On one face of this small bacterial protein, a phenylalanine sits among helical aromatic residues, with acidic side chains close by. It offers a binder a greasy surface to cover and negative charges to answer. The target is the YozE SAM-like protein, and the binder is a nanobody, which reaches it with three loops, CDR1, CDR2 and CDR3.

Target sequence: MDEQEQKYIDGFNSGYLLAKHEPTLAAQITASPNDHNPFFSGLVNGKSEYEREVREWAKSFSRGAPAQDDRDINRDR

Starting nanobody: DVQLVESGGGLVQPGGSLRLSCAASGRTFSDYAMGWFRQAPGKAREFVVAILPAGGTYDAVSLEGRFTISRDNAKNTVYLQINSLRPEDTAVYYCASYRRRFPVGLSSEGYYDYWGQGTLVTVSS

Structure prediction before any mutation:
């Protein structure tokens, strides 16, 4: 895996966790675009993926859907 | 099971543009990352670009942003827009479905479980 992809993955994991644990800070950090930085691109994408998962979980819960999956990114799925 | 069918390949001139499509069936693709790979004659298959369920993308740096991926979840379809086509872009292009929820190696074909049959793009004058 090359250095650019590793930076992207590190950013993704950080953004996902930041959105989960520090959503106000995540919003502040990602408010300005930075397309030239793979870590920042990952950060934005990781935040967006967490937010999507929360929305999908909320829809499923409101309809009486099955129990929520554990979505910790440190676990292989 | 998931079935992927690429279309939109053909003969184009250098400098032209082309849009490839990848239709998915067998399940909803909204929960999976999708990728495009390509294989030129006599070469190894290489990563082009991937798109995450929420719409974020990751592309191969060597392709200089000439390849843009998008998805239409209502149609279960992924697209690849190829701009400023060059002869070295001649290849069979493959659509693939990622096996994990999180990116651990989007450029590594080993993390993609389902593949289409490919569509041929030929760039020549």
């Amino acid at each position: 895996m090359d250095e650019q992809e590793q930076k992207y993955i590190d950013g993704f994991n950080s953004g996902y966790l930041l959105a989960k644990h520090e959503p106000t800070l995540a919003a502040q950090i990602t408010a300005s675009p930075n397309d030239h930085n793979p870590f920042f691109s990952g950060l934005v994408n990781g935040k967006s993926e967490y937010e999507r998962e929360v929305r999908e979980w909320a829809k499923s819960f409101s309809r009486g859907a099955p129990a929520q999956d554990d979505r910790d990114i440190n676990r292989d799925r | 099971d998931v079935q992927l069918v690429e279309s939109g390949g053909g003969l184009v001139q250098p400098g032209g543009s082309l849009r490839l499509s990848c239709a998915a069936s067998g399940r909803t693709f909204s929960d999976y990352a999708m990728g495009w790979f390509r294989q030129a004659p006599g070469k190894a298959r290489e990563f082009v670009v991937a798109i995450l369920p929420a719409g974020g993308t990751y592309d191969a740096v060597s392709l200089e942003g000439r390849f843009t991926i998008s998805r239409d979840n209502a149609k279960n379809t992924v697209y690849l827009q190829i701009n400023s086509l060059r002869p070295e872009d001649t290849a069979v292009y493959y659509c693939a479905s990622y096996r994990r929820r999180f990116p651990v190696g989007l450029s590594s074909e080993g993390y993609y479980d389902y593949w289409g049959q490919g569509t041929l793009v030929t760039v020549s004058s």

Residues are numbered straight along each chain, not by an antibody scheme. The phenylalanine is the target's F12, with Y8, I9 and Y16 nearby and E5, E49 and E53 supplying charge. In the starting model, the nanobody's L52 and F102 rest on F12, Y58 lies against E5 and Y8, D31 pairs with R52, and R101 pairs with E53. Structures and binding outcomes alike are calculated by a model here; nothing has been measured.

Each candidate below changes the incumbent, the best design so far.

### Candidate 1: A54W/R100K/S107Y

With A54W/R100K/S107Y, predicted binding is far weaker, and the incumbent stays. In CDR2, A54 nestles against the target's S48, E49 and R52, while its backbone hydrogen-bonds to E49. In CDR3, S107 bonds to E5 through both backbone and side chain; R100 has no lasting contact. The model finds no reliable placement for the new trio. Tryptophan's bulk probably crowds the space alanine fills, but the changes are not separated.

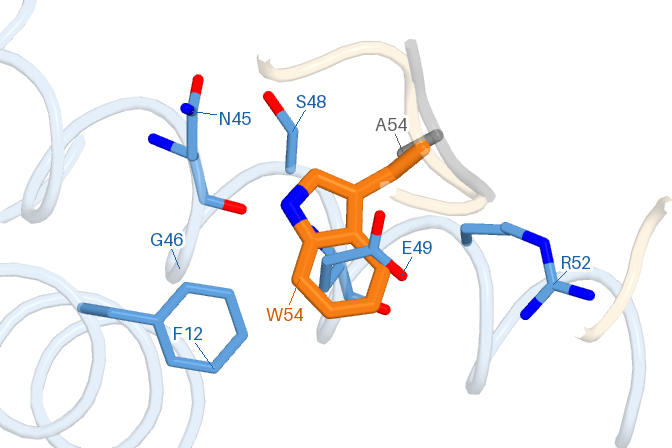
A54W in orange over the old alanine in gray, laid onto the earlier design's pose, with the target's F12, S48, E49 and R52 in blue. Here and below, any dashes link polar atoms that lie close in one sampled model; only those that persist from model to model count as bonds in the text.

### Candidate 2: S30A/Y58F/S107K

S30A/Y58F/S107K gives weaker predicted binding, so none of it is carried forward. Before the change, S30 in CDR1 bonds to R52 through its backbone, and Y58 in CDR2 uses its side chain to bond to the backbone of E5. Phenylalanine keeps the ring but has no hydroxyl to make that bond. S107 also loses its serine side chain, which had held E5. The new pose is too uncertain to show which loss matters.

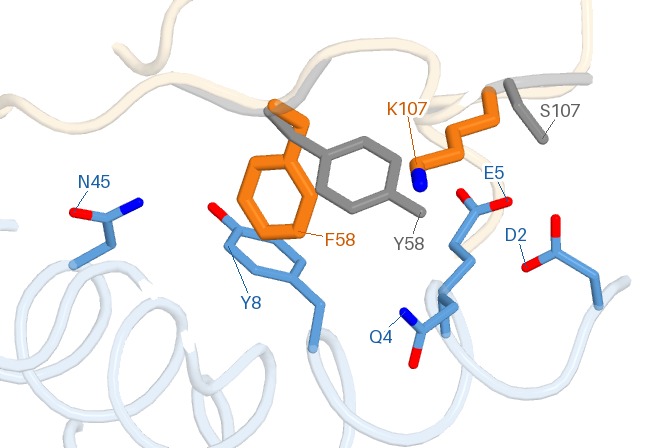
Y58F and S107K laid onto the earlier design's pose, with the target's D2, Q4, E5 and Y8.

### Candidate 3: A54Q/G105V/S107R

The result for A54Q/G105V/S107R is far weaker predicted binding, and the incumbent survives. A54 is again the small residue against S48, E49 and R52, and S107 the double partner of E5. Between them in character is G105, a CDR3 glycine that only grazes M1, E5 and I9. All three replacements are larger, so crowding is a plausible cause. No trustworthy pose emerges to test that idea.

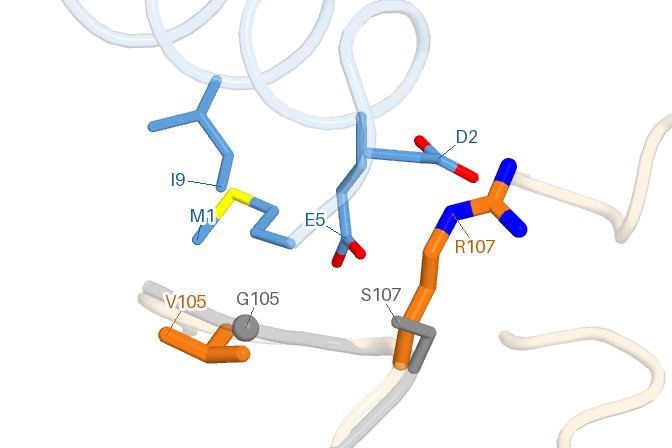
G105V and S107R laid onto the earlier design's pose, with the target's M1, D2, E5 and I9.

### Candidate 4: S30Q/Y32N/L52F

S30Q/Y32N/L52F makes predicted binding far stronger, and all three changes are carried forward. In CDR2, L52 covers F12 and E49; F52 covers both and reaches Y8 as well. The larger, aromatic side chain likely suits this aromatic patch. In CDR1, Q30 gives up the backbone bond to R52 and keeps only a glancing contact, while position 32 touches nothing steadily before or after. Elsewhere, R101 gains a hydrogen bond to Y16 and P103 gains contact with N13, including a backbone bond, though F102 loses F12. The shares of the three changes remain unknown.

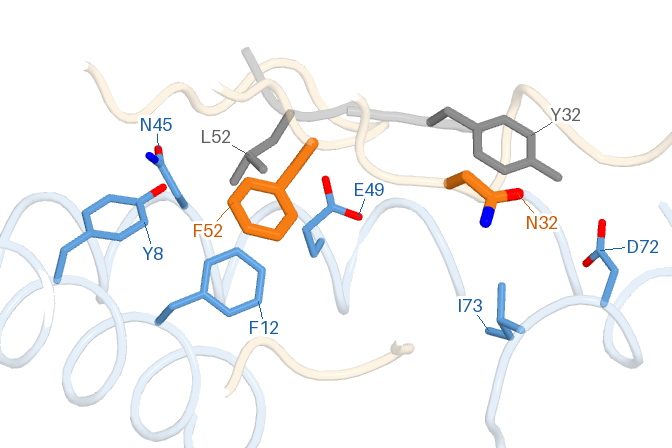
L52F and Y32N, with the target's Y8, F12, E49 and D72 among the residues drawn.

### Candidate 5: A54Y/G105A/L106E

For A54Y/G105A/L106E, predicted binding is far weaker and the incumbent holds. L106 in CDR3 sets a greasy side chain against Y8, and its backbone bonds to E5. Glutamate puts a charge where that greasy contact was, which probably costs something, especially beside an acidic residue. Y54 also brings bulk to alanine's place, and G105 gains a methyl group. With no dependable pose, the blame cannot be divided.

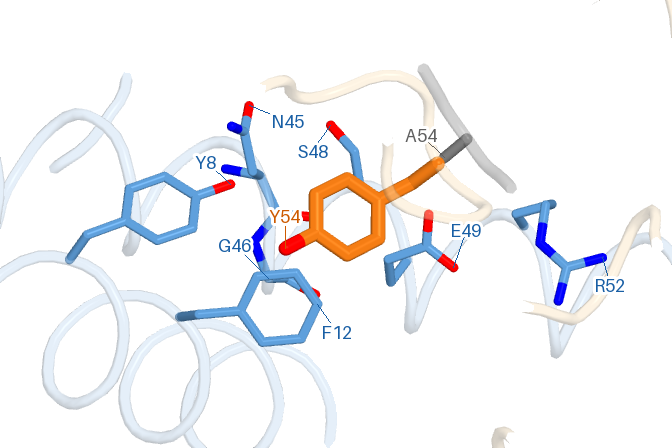
A54Y laid onto the earlier design's pose, with the target's F12, S48, E49 and R52 among the residues drawn.

### Candidate 6: G56I/Y58H/R101Y

Predicted binding turns far weaker with G56I/Y58H/R101Y, and the incumbent is unchanged. R101, in CDR3, forms a salt bridge with E53, hydrogen-bonds to Y16 and lies against R75. Tyrosine cannot supply the positive charge that E53 pairs with, a likely cost. In CDR2, G56 lightly brushes Y8 and N45, and Y58 holds E5 and Y8. The model cannot place this version securely, so the three effects stay tangled.

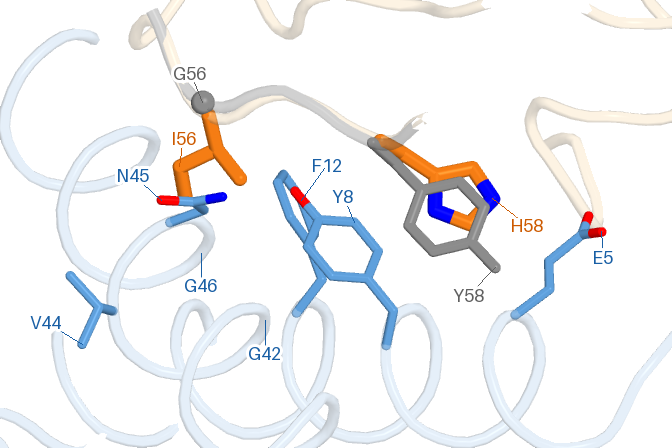
Y58H and G56I laid onto the earlier design's pose, with the target's E5, Y8, F12 and N45 among the residues drawn.

### Candidate 7: P53V/Y58R/S107A

P53V/Y58R/S107A leaves predicted binding far weaker, and is dropped. P53 in CDR2 rests on E49 and R52, Y58 on E5 and Y8. An arginine at 58 might look attractive beside an acid, yet it surrenders the aromatic ring facing Y8. Meanwhile, A107 cannot make the side-chain hydrogen bond that S107 makes to E5. Either loss could contribute, but no firm pose is available to weigh them.

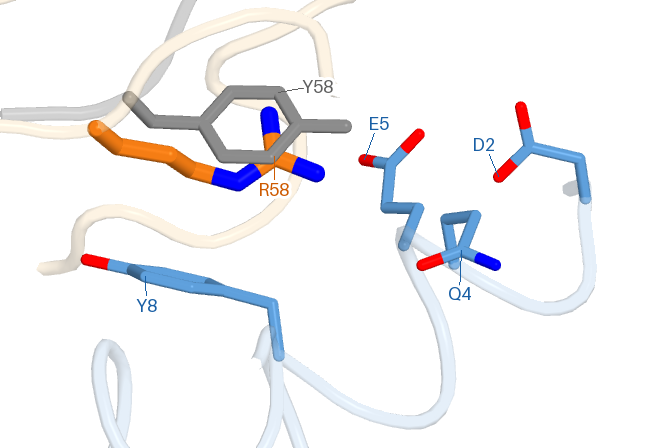
Y58R, with the target's D2, Q4, E5 and Y8.

### Candidate 8: T28H/P53E/Y58F

Here T28H/P53E/Y58F yields far weaker predicted binding, and the incumbent remains. T28 in CDR1 has no steady contact to lose. P53 does, against E49 and R52, and a glutamate there brings negative charge close to E49, a likely source of repulsion. Y58F again removes the hydroxyl behind the side-chain bond to E5's backbone. The interface is not confidently modelled, so neither change can be singled out.

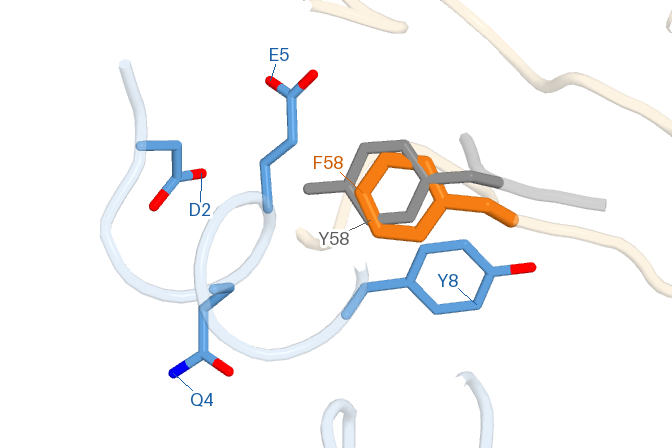
Y58F, with the target's D2, Q4, E5 and Y8.

### Candidate 9: N32Y/Y58N/G105R

N32Y/Y58N/G105R is another case of far weaker predicted binding, with nothing carried forward. N32Y restores the starting residue at a position without lasting contact. Y58N swaps the ring that lies on Y8 for a small polar group, probably exposing greasy surface. G105R puts a long, charged side chain where glycine merely skims M1, E5 and I9. The model commits to no arrangement, leaving the causes combined.

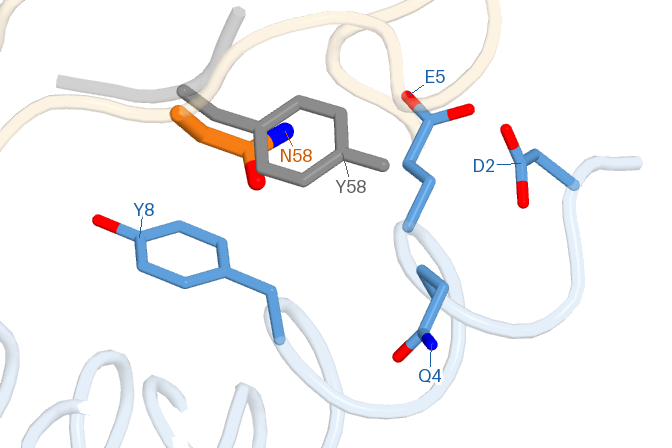
Y58N, with the target's D2, Q4, E5 and Y8.

### Candidate 10: N32R/G105R/S107R

Three arginines, N32R/G105R/S107R, make predicted binding weaker, and the incumbent stays in place. This time the new contacts are visible. R107 forms a salt bridge with D2, lies against E5 and keeps the backbone bond to it, but loses serine's side-chain bond. R105 settles on M1, and R32 finds no steady partner. P103 also loses its packing against N13. The contacts gained and lost do not clearly explain the weaker result; a new salt bridge is evidently not enough.

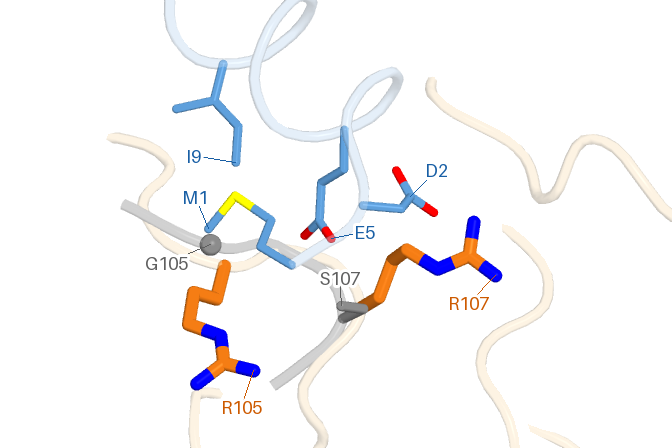
S107R and G105R, with the target's M1, D2, E5 and I9.

### Candidate 11: Y98K/R100S/V104F

Y98K/R100S/V104F brings far weaker predicted binding, so the incumbent keeps its place. None of these CDR3 positions has a firm contact before or after; V104 and F104 alike only skim M1 and I9. Yet the nanobody shifts as a whole. F52 comes away from E49, and P103 loses both its packing and its backbone bond to N13, while R101 gains contact with E53. The lost contacts fit the decline, but what triggers the shift is unclear.

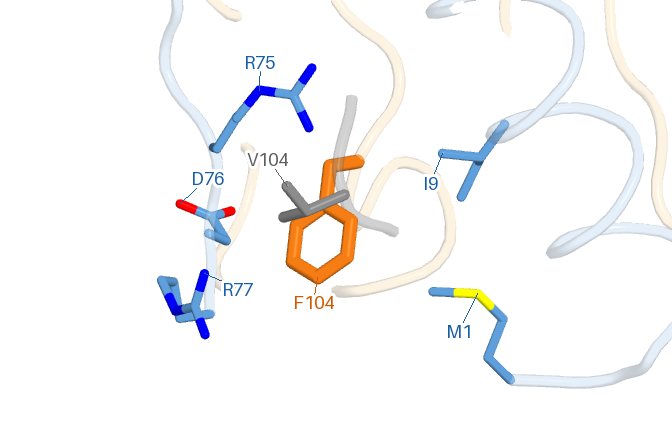
V104F, with the target's M1, I9, R75, D76 and R77.

### Candidate 12: F52R/R100N/S107I

Under F52R/R100N/S107I, predicted binding is far weaker, and the incumbent is retained. F52 lies over Y8, F12 and E49. Arginine could in principle answer E49's charge, but it replaces the aromatic ring covering two aromatic neighbors, a probable loss. I107 also lacks the polar side chain that reaches E5, while R100 had no steady contact. The pose is unresolved, and so is each change's share.

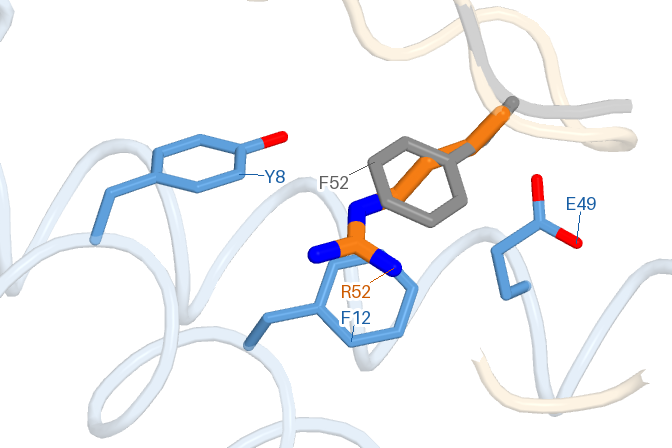
F52R laid onto the earlier design's pose, with the target's Y8, F12 and E49.

### Candidate 13: A54S/F102N/P103F

A54S/F102N/P103F also ends in far weaker predicted binding and is set aside. In CDR3, F102 covers Y16, and P103 sits against I9, F12 and N13 with a backbone bond to N13. Asparagine at 102 offers a polar group where a greasy one met an aromatic ring, which likely hurts. A54S is a much smaller alteration, though its effect is not isolated. No convincing bound arrangement appears.

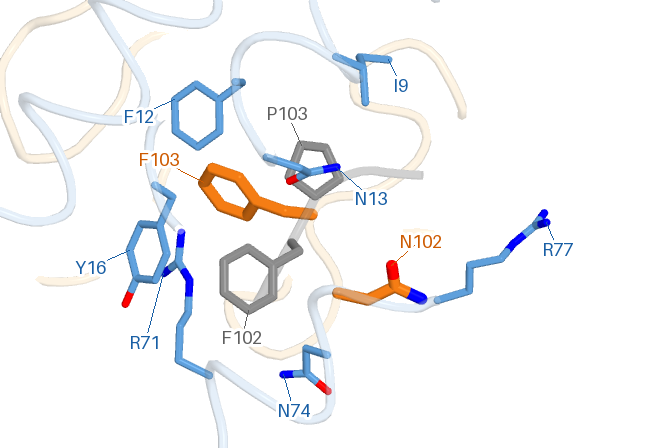
P103F and F102N, with the target's I9, F12, N13 and Y16 among the residues drawn.

### Candidate 14: D31N/Y58W/F102L

D31N/Y58W/F102L gives stronger predicted binding, and all three changes join the incumbent. W58 gives up tyrosine's side-chain bond to E5's backbone but spreads over Q4, E5, Y8 and P38, so its larger aromatic surface may compensate. N31 trades the salt bridge with R52 for a hydrogen bond, and adds packing and a backbone bond to R71. L102 touches F12 as well as Y16. F52 loses E49 and P103 loses its packing on N13, so the gain is a net one, shared among changes that cannot be ranked.

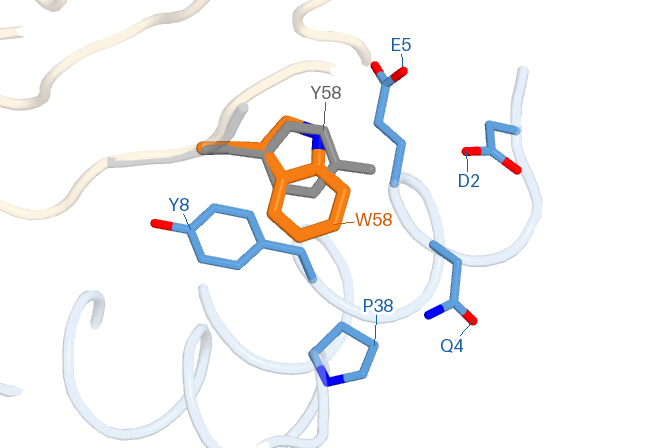
Y58W, with the target's D2, Q4, E5, Y8 and P38.

### Candidate 15: A54Q/S107A/Y114F

With A54Q/S107A/Y114F, predicted binding becomes far weaker, and the incumbent is kept. A54 still fits against S48, E49 and R52, where glutamine is longer and may crowd. S107 still bonds to E5 twice, and alanine can preserve only the backbone's share. Y114, late in CDR3, has no steady target contact. The model offers no secure pose to separate these effects.

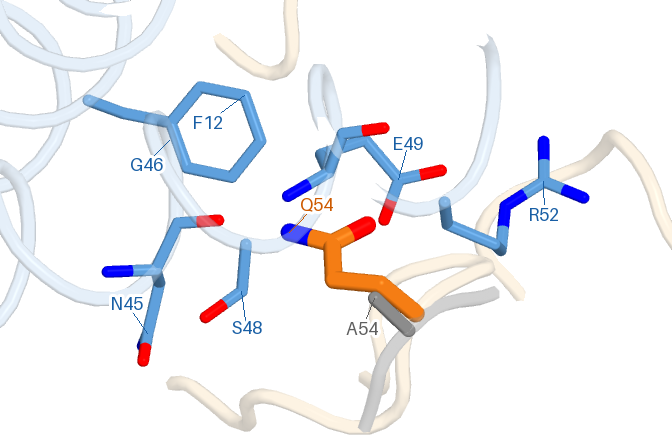
A54Q laid onto the earlier design's pose, with the target's F12, S48, E49 and R52 among the residues drawn.

### Candidate 16: R100G/L106K/D113W

R100G/L106K/D113W makes predicted binding far weaker, and the incumbent stands. L106 now lies against Y8 and I9, with its backbone bonded to E5. Lysine places a charge in that greasy contact, the likeliest problem here, even with an acid nearby. R100 only grazes D72 and N74, and D113 touches nothing steadily. Again, the bound pose is not dependable.

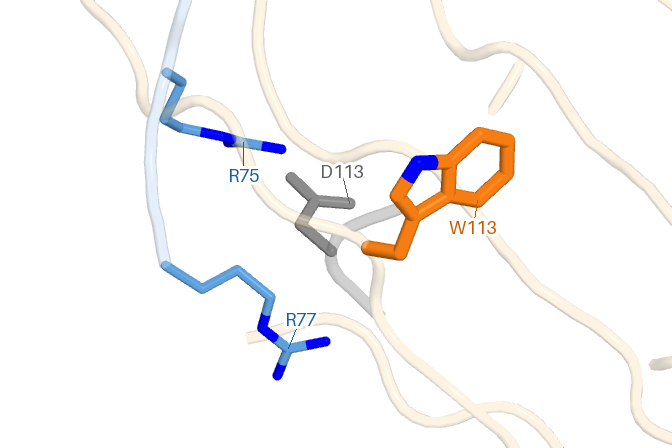
D113W laid onto the earlier design's pose, with the target's R75 and R77.

### The design that stands at the end

The overall best is the incumbent from candidate 14, carrying S30Q/D31N/Y32N/L52F/Y58W/F102L. Its predicted binding is far stronger than the starting design's, and its interface is modelled with confidence.

Final nanobody: DVQLVESGGGLVQPGGSLRLSCAASGRTFQNNAMGWFRQAPGKAREFVVAIFPAGGTWDAVSLEGRFTISRDNAKNTVYLQINSLRPEDTAVYYCASYRRRLPVGLSSEGYYDYWGQGTLVTVSS

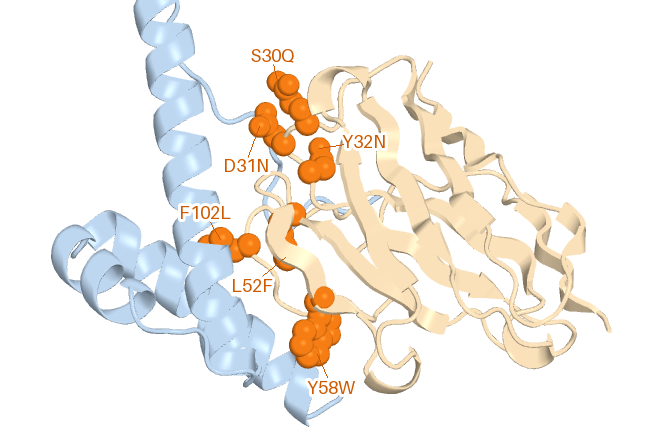
The whole final complex, with the target in pale blue, the nanobody in pale orange and the side chains that differ from the start as orange spheres.

### What this target wants from a binder

The predictions favor greasy coverage of the patch around F12. Position 52 does best with phenylalanine, ahead of leucine, while arginine appears only in a failure. Position 58 favors tryptophan; tyrosine serves the earlier designs, but phenylalanine, histidine, arginine and asparagine all come with losses. At 102, leucine or phenylalanine can cover Y16, whereas asparagine coincides with a poor result. L106 is best left greasy, since both charged replacements accompany far weaker predictions.

Small residues matter too. A54 is best kept: tryptophan, tyrosine, glutamine and serine all fail there, though never alone. G105 likewise has no successful replacement. S107 favors its small polar side chain beside E5, and even an arginine that reaches D2 does not improve the prediction. P53 and P103 also seem worth keeping.

Charge helps at the edges. In the final model, R99 pairs with D76 and R101 with D69, although R101 also sits near the like-charged R71. At 31, asparagine works with R52 and R71 without needing a full charge.

The main things to avoid are bulk at 54, charge at 106 and loss of the broad aromatic side chain at 58. Because every candidate combines three changes, these remain patterns in predictions, not isolated effects.